A loop phenylalanine, set directly after a proline, was the most distinctive residue of the site on the target, Coenzyme Q-binding protein COQ10 START domain-containing protein. Around it lay further loops, strands and a largely nonpolar helix.

The target sequence was: MPRIELQTEIKAERNIVFDLSRSIDLHKISTEHTNEEAIAGKTSGLIGMNESVTWRAKHFGIYQNLTSKITEYDRPKYFADEMVKGAFKKFKHEHHFAELNGGTLMTDFFDYQSPFGIVGKIADKLFLKKYMTELLTERNRIVKQFAESERWKEVITE

The starting design, a three-helix minibinder of 74 residues, was: SPSADALRFFLLMRAGMLEEMRRNSGDPELVRRLRAIVREIDAEAERVQARADGDDEEVQEAYERYMAYRRRIV

Modelled complex:
């Protein structure tokens, strides 16, 4: 099962980084290039424990739907979301937030399993892990940008 | 349905492989390997369809979408 691990140092308090990472509104901003839309469930605001959202996104010219749900939650240290319905066999995205030098060290673990067989393993080795890593890296760049500026106020109102 | 979800994944992977071939058109060996994978994806999609109950509307819809994409060869 492939695992993507990213670490991002963010010069902002942990509560802000945590809440930005679960903002539906920020996710829409961070994925504009894939035309991602929240079409069901929690479609705006800050997603919390046991809430789900259905995303419609365009990848390689193909629209696909993905429904994920927050399954683990310990604010401001940790949360995880898991796929309920989508093209993967399964995935789980863990978000860890630790205090570091007056800021936050954000660590992402993204575990996923492709549907069946050698085809899934070859496709994953050749491009899928790289593509997913690029998507997550861009998402994390935007979280950092908002957290380290006044822009977090645009998506966290209380 | 797991079978319909697999077909949706295969469509996404097929599209991704074609894009990768386009981006790497100057590397004939890589293009050849990617083309072979596309043929394997197509073969697996046919197997999933063949194993499905003919009344499984979700699988039929996913397969028709897969074939429609495949038939848009231009």
């Amino acid at each position: 099962m492939p695992r993507i691990e990213l670490q991002t140092e963010i010069k902002a308090e942990r509560n802000i980084v945590f809440d930005l990472s679960r903002s539906i509104d920020l996710h829409k901003i961070s994925t504009e290039h894939t035309n991602e839309e929240a079409i069901a469930g929690k479609t705006s605001g800050l997603i919390g424990m046991n809430e789900s959202v259905t995303w419609r996104a365009k990848h390689f010219g193909i629209y696909q739907n993905l429904t994920s749900k927050i399954t683990e939650y310990d604010r401001p240290k940790y949360f995880a979301d898991e796929m309920v319905k989508g093209a993967f066999k399964k995935f789980k995205h863990e978000h860890h937030f630790a205090e570091l030098n007056g800021g936050t060290l954000m660590t992402d673990f993204f575990d996923y399993q492709s549907p069946f067989g050698i085809v899934g393993k070859i496709a994953d080795k050749l491009f899928l892990k790289k593509y997913m890593t690029e998507l997550l890296t861009e998402r994390n760049r935007i979280v950092k940008q908002f957290a380290e500026s006044e822009r977090w106020k645009e998506v966290i109102t209380e | 349905s797991p079978s319909a979800d697999a077909l949706r994944f295969f469509l996404l992977m097929r599209a991704g492989m074609l894009e990768e071939m386009r981006r790497n058109s100057g590397d004939p060996e890589l293009v050849r390997r990617l083309r072979a994978i596309v043929r394997e994806i197509d073969a697996e999609a046919e197997r999933v369809q063949a194993r499905a109950d003919g009344d499984d509307e979700e699988v039929q819809e996913a397969y028709e979408r897969y074939m429609a994409y495949r038939r848009r060869i231009v």

All complexes of target and binder were modelled, and the binding outcomes were predicted from them rather than measured.

The first variant combined G16N in binder helix 1 with E58A in helix 3, and the predicted effect was negative. G16 had grazed target F60 and F127, while E58 had formed a salt bridge with target K85. The mutated binder could not be placed reliably, and neither mutation could be blamed alone. The starting design remained the running best.

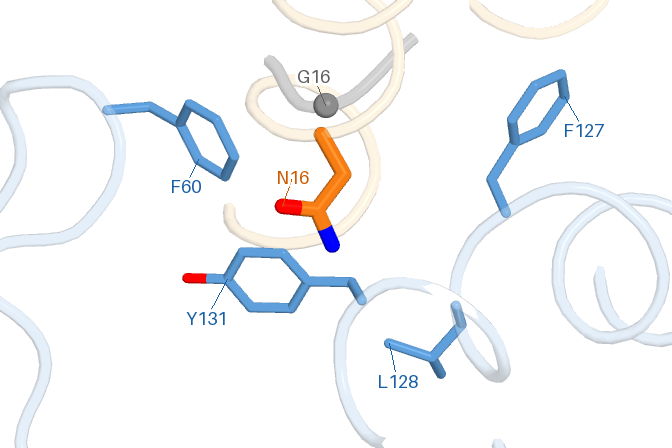
G16N is shown with the old residue in gray, the new side chain in orange, and target F60, F127, L128 and Y131 in blue. In every panel, a dashed line is a polar contact in that particular model; only those that persist from model to model count as bonds in the text.

F9Y, in helix 1, had a neutral predicted effect and was not kept. Both rings lay against target A87, F88, S114, P115 and L128, so the added hydroxyl seemed to be accommodated without contributing much.

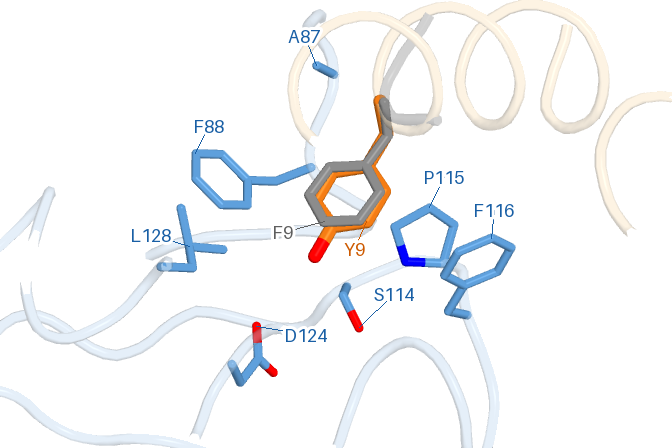
F9Y is shown with target A87, F88, S114, P115, F116, D124 and L128.

M17S, also in helix 1, gave a large predicted gain. Methionine had rested against target A123 and F127, whereas serine only brushed F127. Binder L34 now reached target F127, and binder L12 moved from target H59 and F60 to I62 and Q64. Removing a long side chain may have let the helices settle more favorably. This variant became the running best.

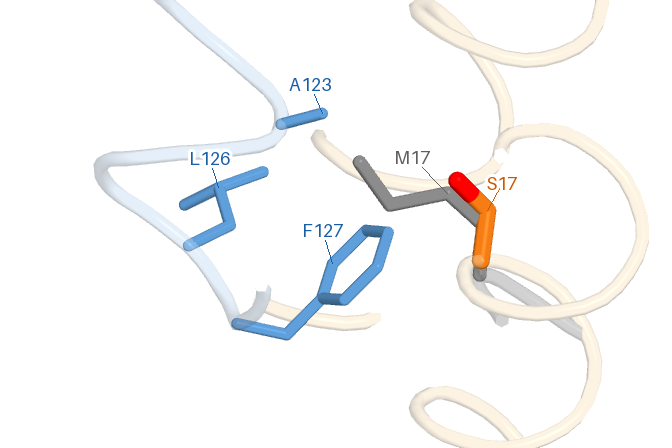
M17S is shown beside target A123, L126 and F127.

For L34H, in helix 2, the predicted effect was negative. Histidine met the same target residues as leucine, L126 and F127, but its polar ring was probably a poorer partner for these nonpolar side chains. Leucine was retained.

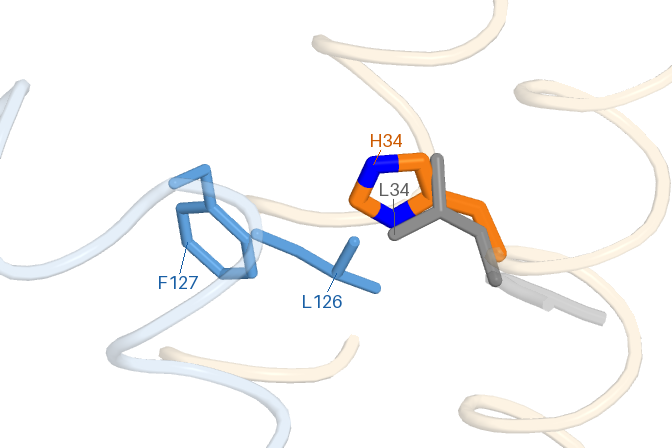
L34H appears with target L126 and F127.

The neighboring mutation R33A produced neither a predicted gain nor a loss, and was set aside. Arginine had leaned on target L126, while alanine made no lasting contact, suggesting that this interaction was dispensable.

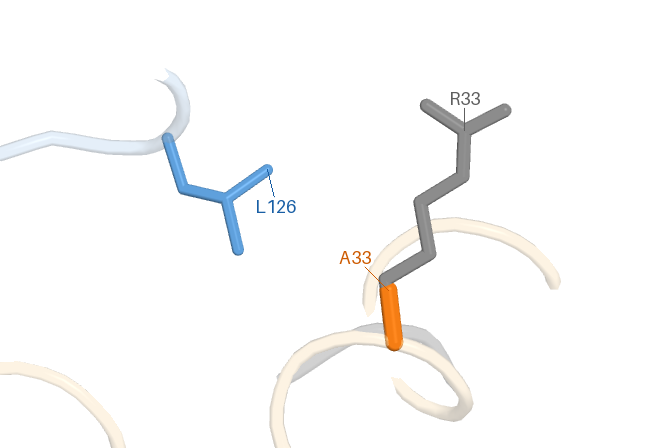
R33A is drawn beside target L126.

G16L, in helix 1, brought a large predicted loss. Glycine had sat just within reach of target F60 and F127, and with leucine no dependable binding arrangement emerged. There was probably too little room for a bulky side chain, even a nonpolar one facing aromatic rings. Glycine stayed.

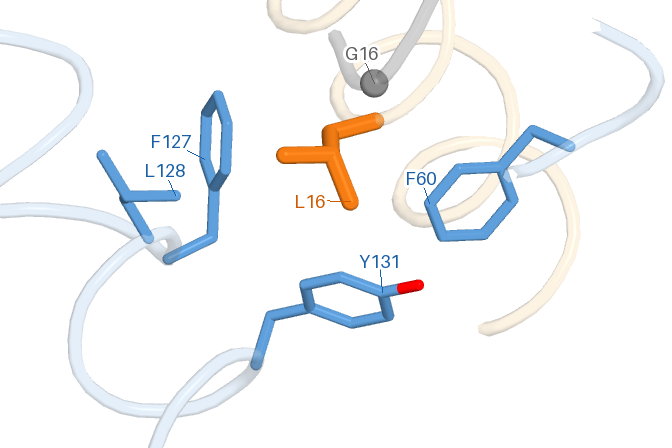
G16L is shown with target F60, F127, L128 and Y131.

With E19M, a turn farther along the helix, the predicted effect was neutral. Methionine lay against target F60, which glutamate had only skimmed, but the fuller contact brought no evident benefit and the mutation was dropped.

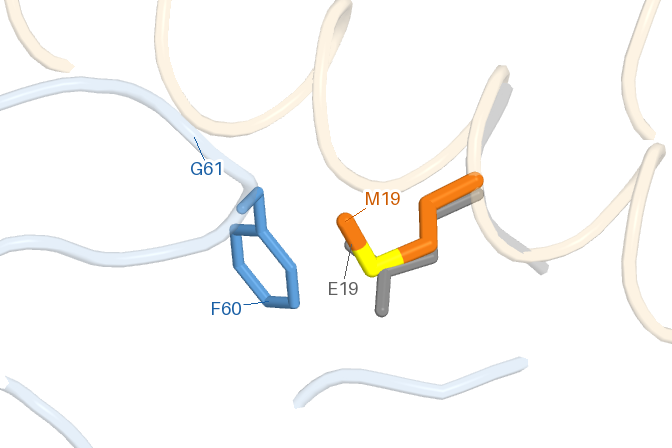
E19M appears beside target F60 and G61.

The predicted effect of L12H, in helix 1, was strongly negative. Leucine had nestled against target I62 and Q64, whereas the histidine variant had no reliably modelled position on the target. A rigid, polar ring apparently could not replace the aliphatic side chain against this strand, and L12 was kept.

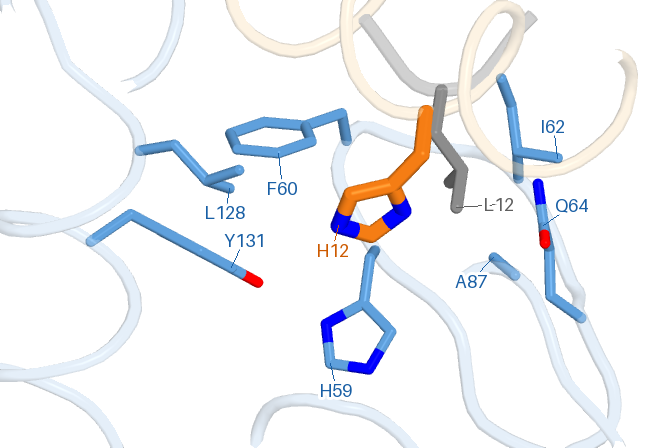
L12H is shown with target H59, F60, I62, Q64, A87, L128 and Y131.

D5I, near the start of helix 1, led to a predicted loss and was discarded. Aspartate had lightly touched target K85, G86 and A87; isoleucine pressed against target A87, F88 and P115. Binder R8 gained target A87 and binder M13 gained target V119, but binder L12 lost target I62. The added nonpolar contact may have come at the expense of the fit elsewhere.

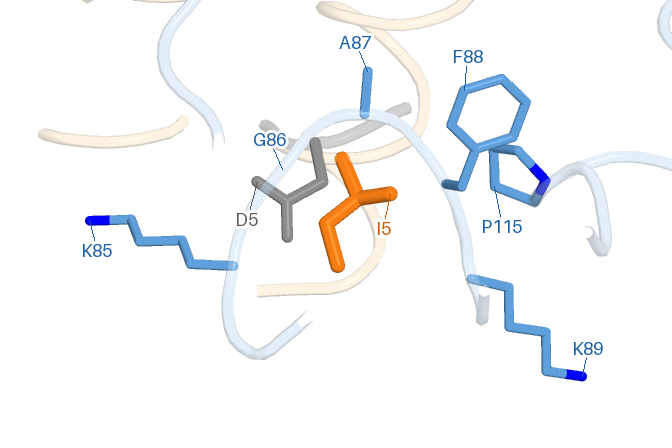
D5I is drawn with target K85, G86, A87, F88, K89 and P115.

F9W and F10L, made together in helix 1, gave a large predicted gain. Tryptophan kept the old ring's contacts with target A87, F88, S114 and P115 and extended to F116, V119 and G120. Leucine, like the phenylalanine it replaced, lay against target F116. Binder R8 also gained contact with target Q64, and binder I37 with target V119 and A123. The broader indole and smaller neighbor may have fitted this loop better, although their contributions could not be separated. Both joined M17S in the running best.

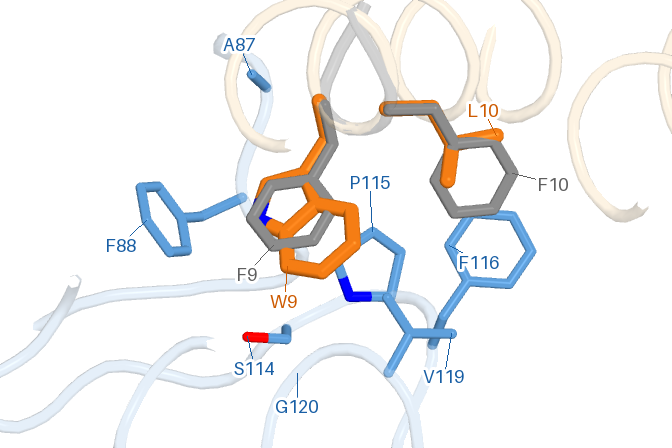
F9W and F10L are shown with target A87, F88, S114, P115, F116, V119 and G120.

A15Q, in helix 1, had a negative predicted effect. Alanine had contacted target F60; glutamine met target I62 instead, and binder I37 lost target A123. The longer, polar side chain may have disturbed the seating of the binder, and alanine was retained.

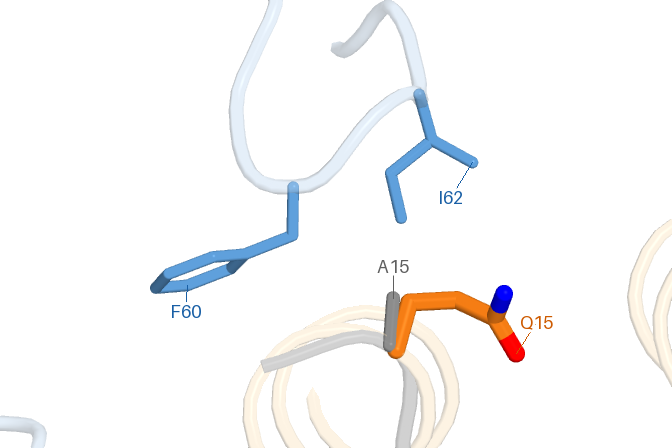
A15Q appears with target F60 and I62.

Pairing D5R in helix 1 with I37L in helix 2 left predicted binding about the same. Aspartate had touched target G86, whereas arginine lay along target A87, F88 and K89. Leucine kept isoleucine's contacts with target I122 and A123 but gave up V119. Binder I41 also lost target V119, and binder R8 lost its close fit against target Q64. The pair, whose effects could have been small or opposed, was not adopted.

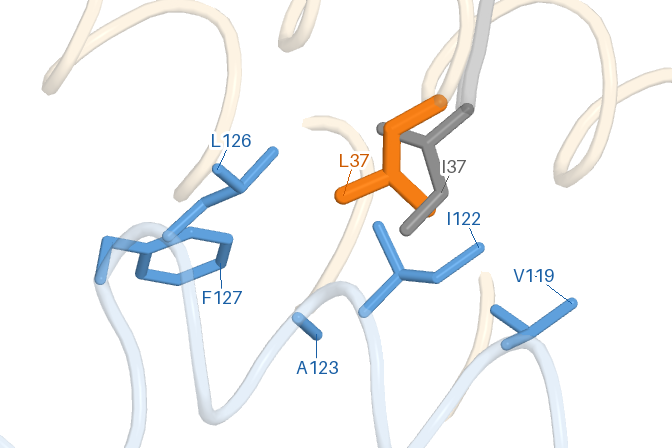
I37L is shown with target V119, I122, A123, L126 and F127.

I37L on its own yielded a predicted gain and entered the running best. Leucine again touched target I122 and A123, and both it and binder I41 lost target V119, so the contacts did not explain the improvement. Comparison with the preceding variant suggested that D5R had cancelled the benefit.

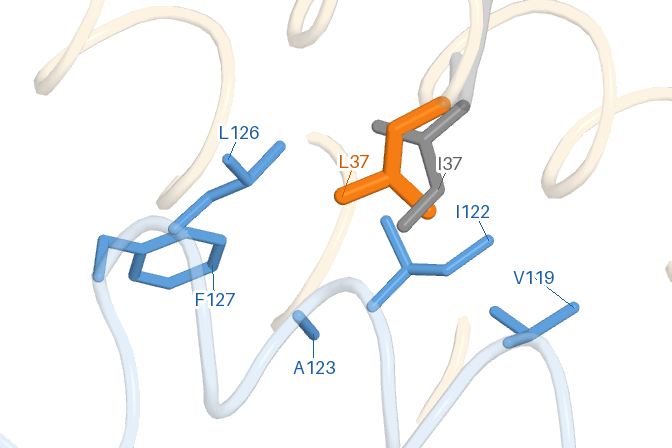
I37L alone is drawn with target V119, I122, A123, L126 and F127.

For E40L, in helix 2, the predicted effect was neutral. Glutamate had made glancing contact with target V119 and I122, and leucine merely grazed I122. The position seemed too peripheral to reward a nonpolar side chain, and glutamate stayed.

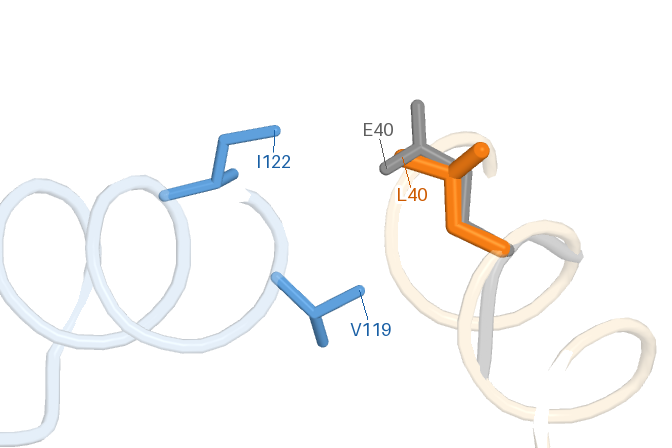
E40L appears beside target V119 and I122.

W9H, in helix 1, caused a large predicted loss and was rejected. Histidine still met target A87, F88, S114 and P115, and it formed hydrogen bonds to S114 and the A87 backbone. It no longer reached target F116, V119 or G120, although binder L37 and I41 picked up V119. The hydrogen bonds apparently did not repay the cost of placing a smaller, more polar ring in largely nonpolar surroundings.

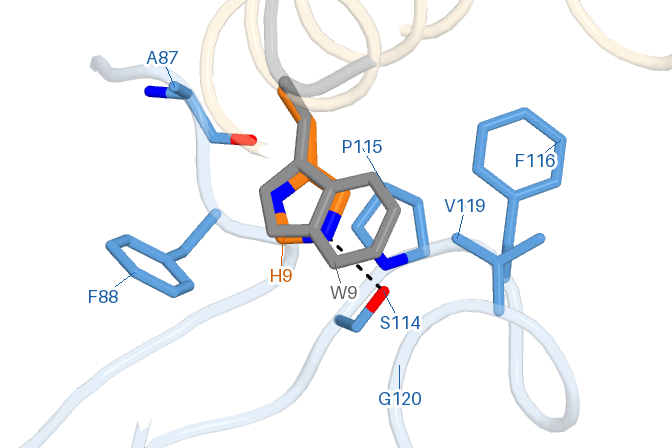
W9H is shown with target A87, F88, S114, P115, F116, V119 and G120.

The predicted effect of D5Q, in helix 1, was negative. Aspartate had only brushed target G86 and A87, while glutamine made hydrogen bonds to the target backbone at G86 and F88. As with isoleucine and arginine, more contact did not help. Aspartate, which was kept, may have been favored for its charge, since it lay near target K85 and K89 and near the positive end of its own helix dipole.

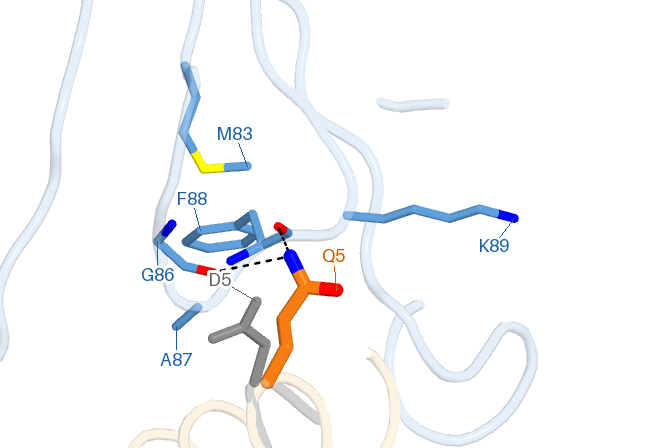
D5Q is drawn with target M83, G86, A87, F88 and K89.

L10K, in helix 1, resulted in a large predicted loss. Leucine had rested against target F116, which lysine scarcely reached. Binder W9 exchanged target V119 and G120 for L128, binder L12 exchanged target I62 for H59, and binder M13 gained target A123. A charge beside the phenyl ring probably unsettled the fit along the helix. Leucine was retained.

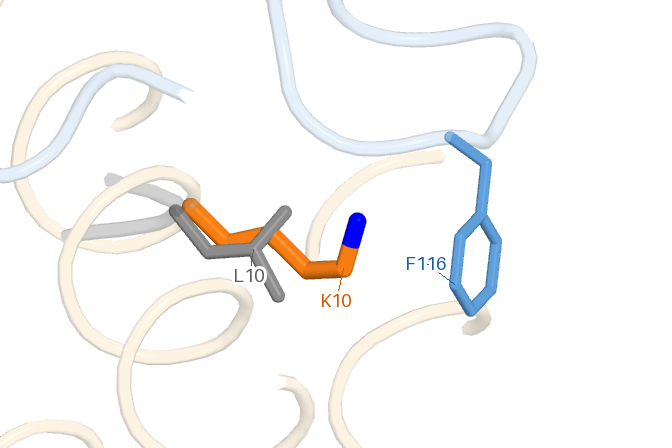
L10K appears beside target F116.

W9Y had a neutral predicted effect, so tryptophan stayed. Tyrosine preserved the contacts with target A87, F88, S114, P115 and F116 and added a hydrogen bond to S114. It fell short of target V119 and G120, but binder L37 and I41 took up V119. The full reach of the indole therefore seemed unnecessary, which cautioned against crediting the earlier double mutation's gain to tryptophan alone.

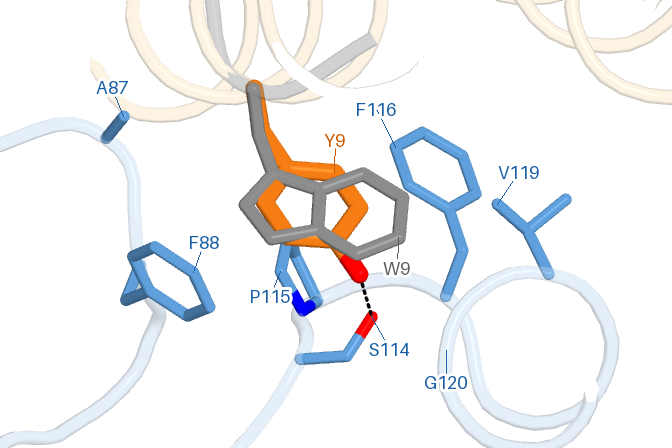
W9Y is shown with target A87, F88, S114, P115, F116, V119 and G120.

For G16N, this time made alone, the predicted effect was strongly negative. Asparagine pressed against target F60 and F127, which glycine had only grazed. Binder L12 left target I62 and Q64 for H59, binder L30 lost target L126, and binder L37 gained target F127. As with leucine here, added bulk seemed to push the binder out of position, and glycine was kept.

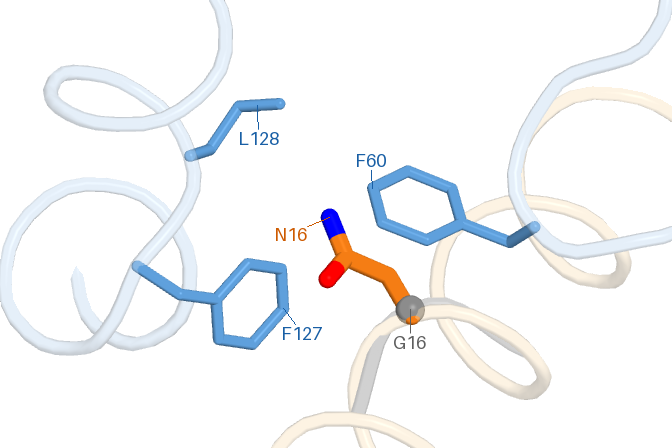
G16N is drawn with target F60, F127 and L128.

The best design overall carried F9W, F10L, M17S and I37L. It showed a large predicted gain over the start, and its interface was modelled with confidence.

Its sequence was: SPSADALRWLLLMRAGSLEEMRRNSGDPELVRRLRALVREIDAEAERVQARADGDDEEVQEAYERYMAYRRRIV

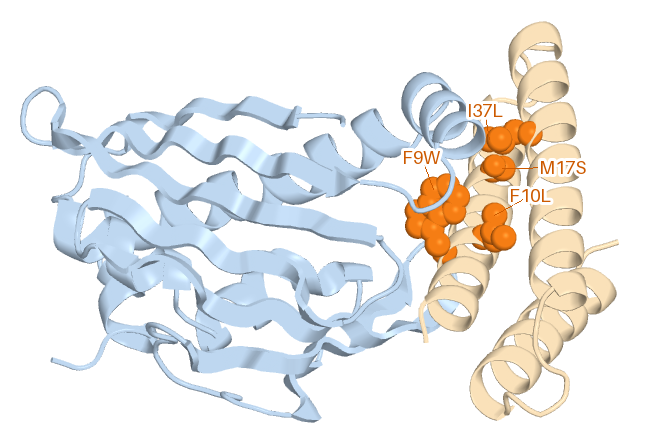
The final complex is shown with the target in pale blue, the binder in pale orange, and the side chains that differ from the start as orange spheres.

For this target, the predictions favored a closely fitted, mostly nonpolar interface carried by binder helix 1. Position 9 called for a large aromatic ring, tryptophan or tyrosine, against the target loops bearing A87, F88 and S114 to F116. Leucine suited binder position 10, against target F116, and position 12, against target I62 and Q64. Small residues were preferred where the helix passed target F60, I62 and F127: alanine at binder position 15, glycine at 16 and serine at 17. On helix 2, leucines at 34 and 37 covered target I122, A123 and L126. Aspartate was preferred at binder position 5, while positions 19, 33 and 40 tolerated the mutations tried.

The predictions disfavored bulk at binder position 16, histidine at 9, 12 or 34, and lysine at 10. Added contacts and hydrogen bonds were poor guides on their own, because predicted binding appeared to depend more on whether a side chain's size and polarity suited its surroundings.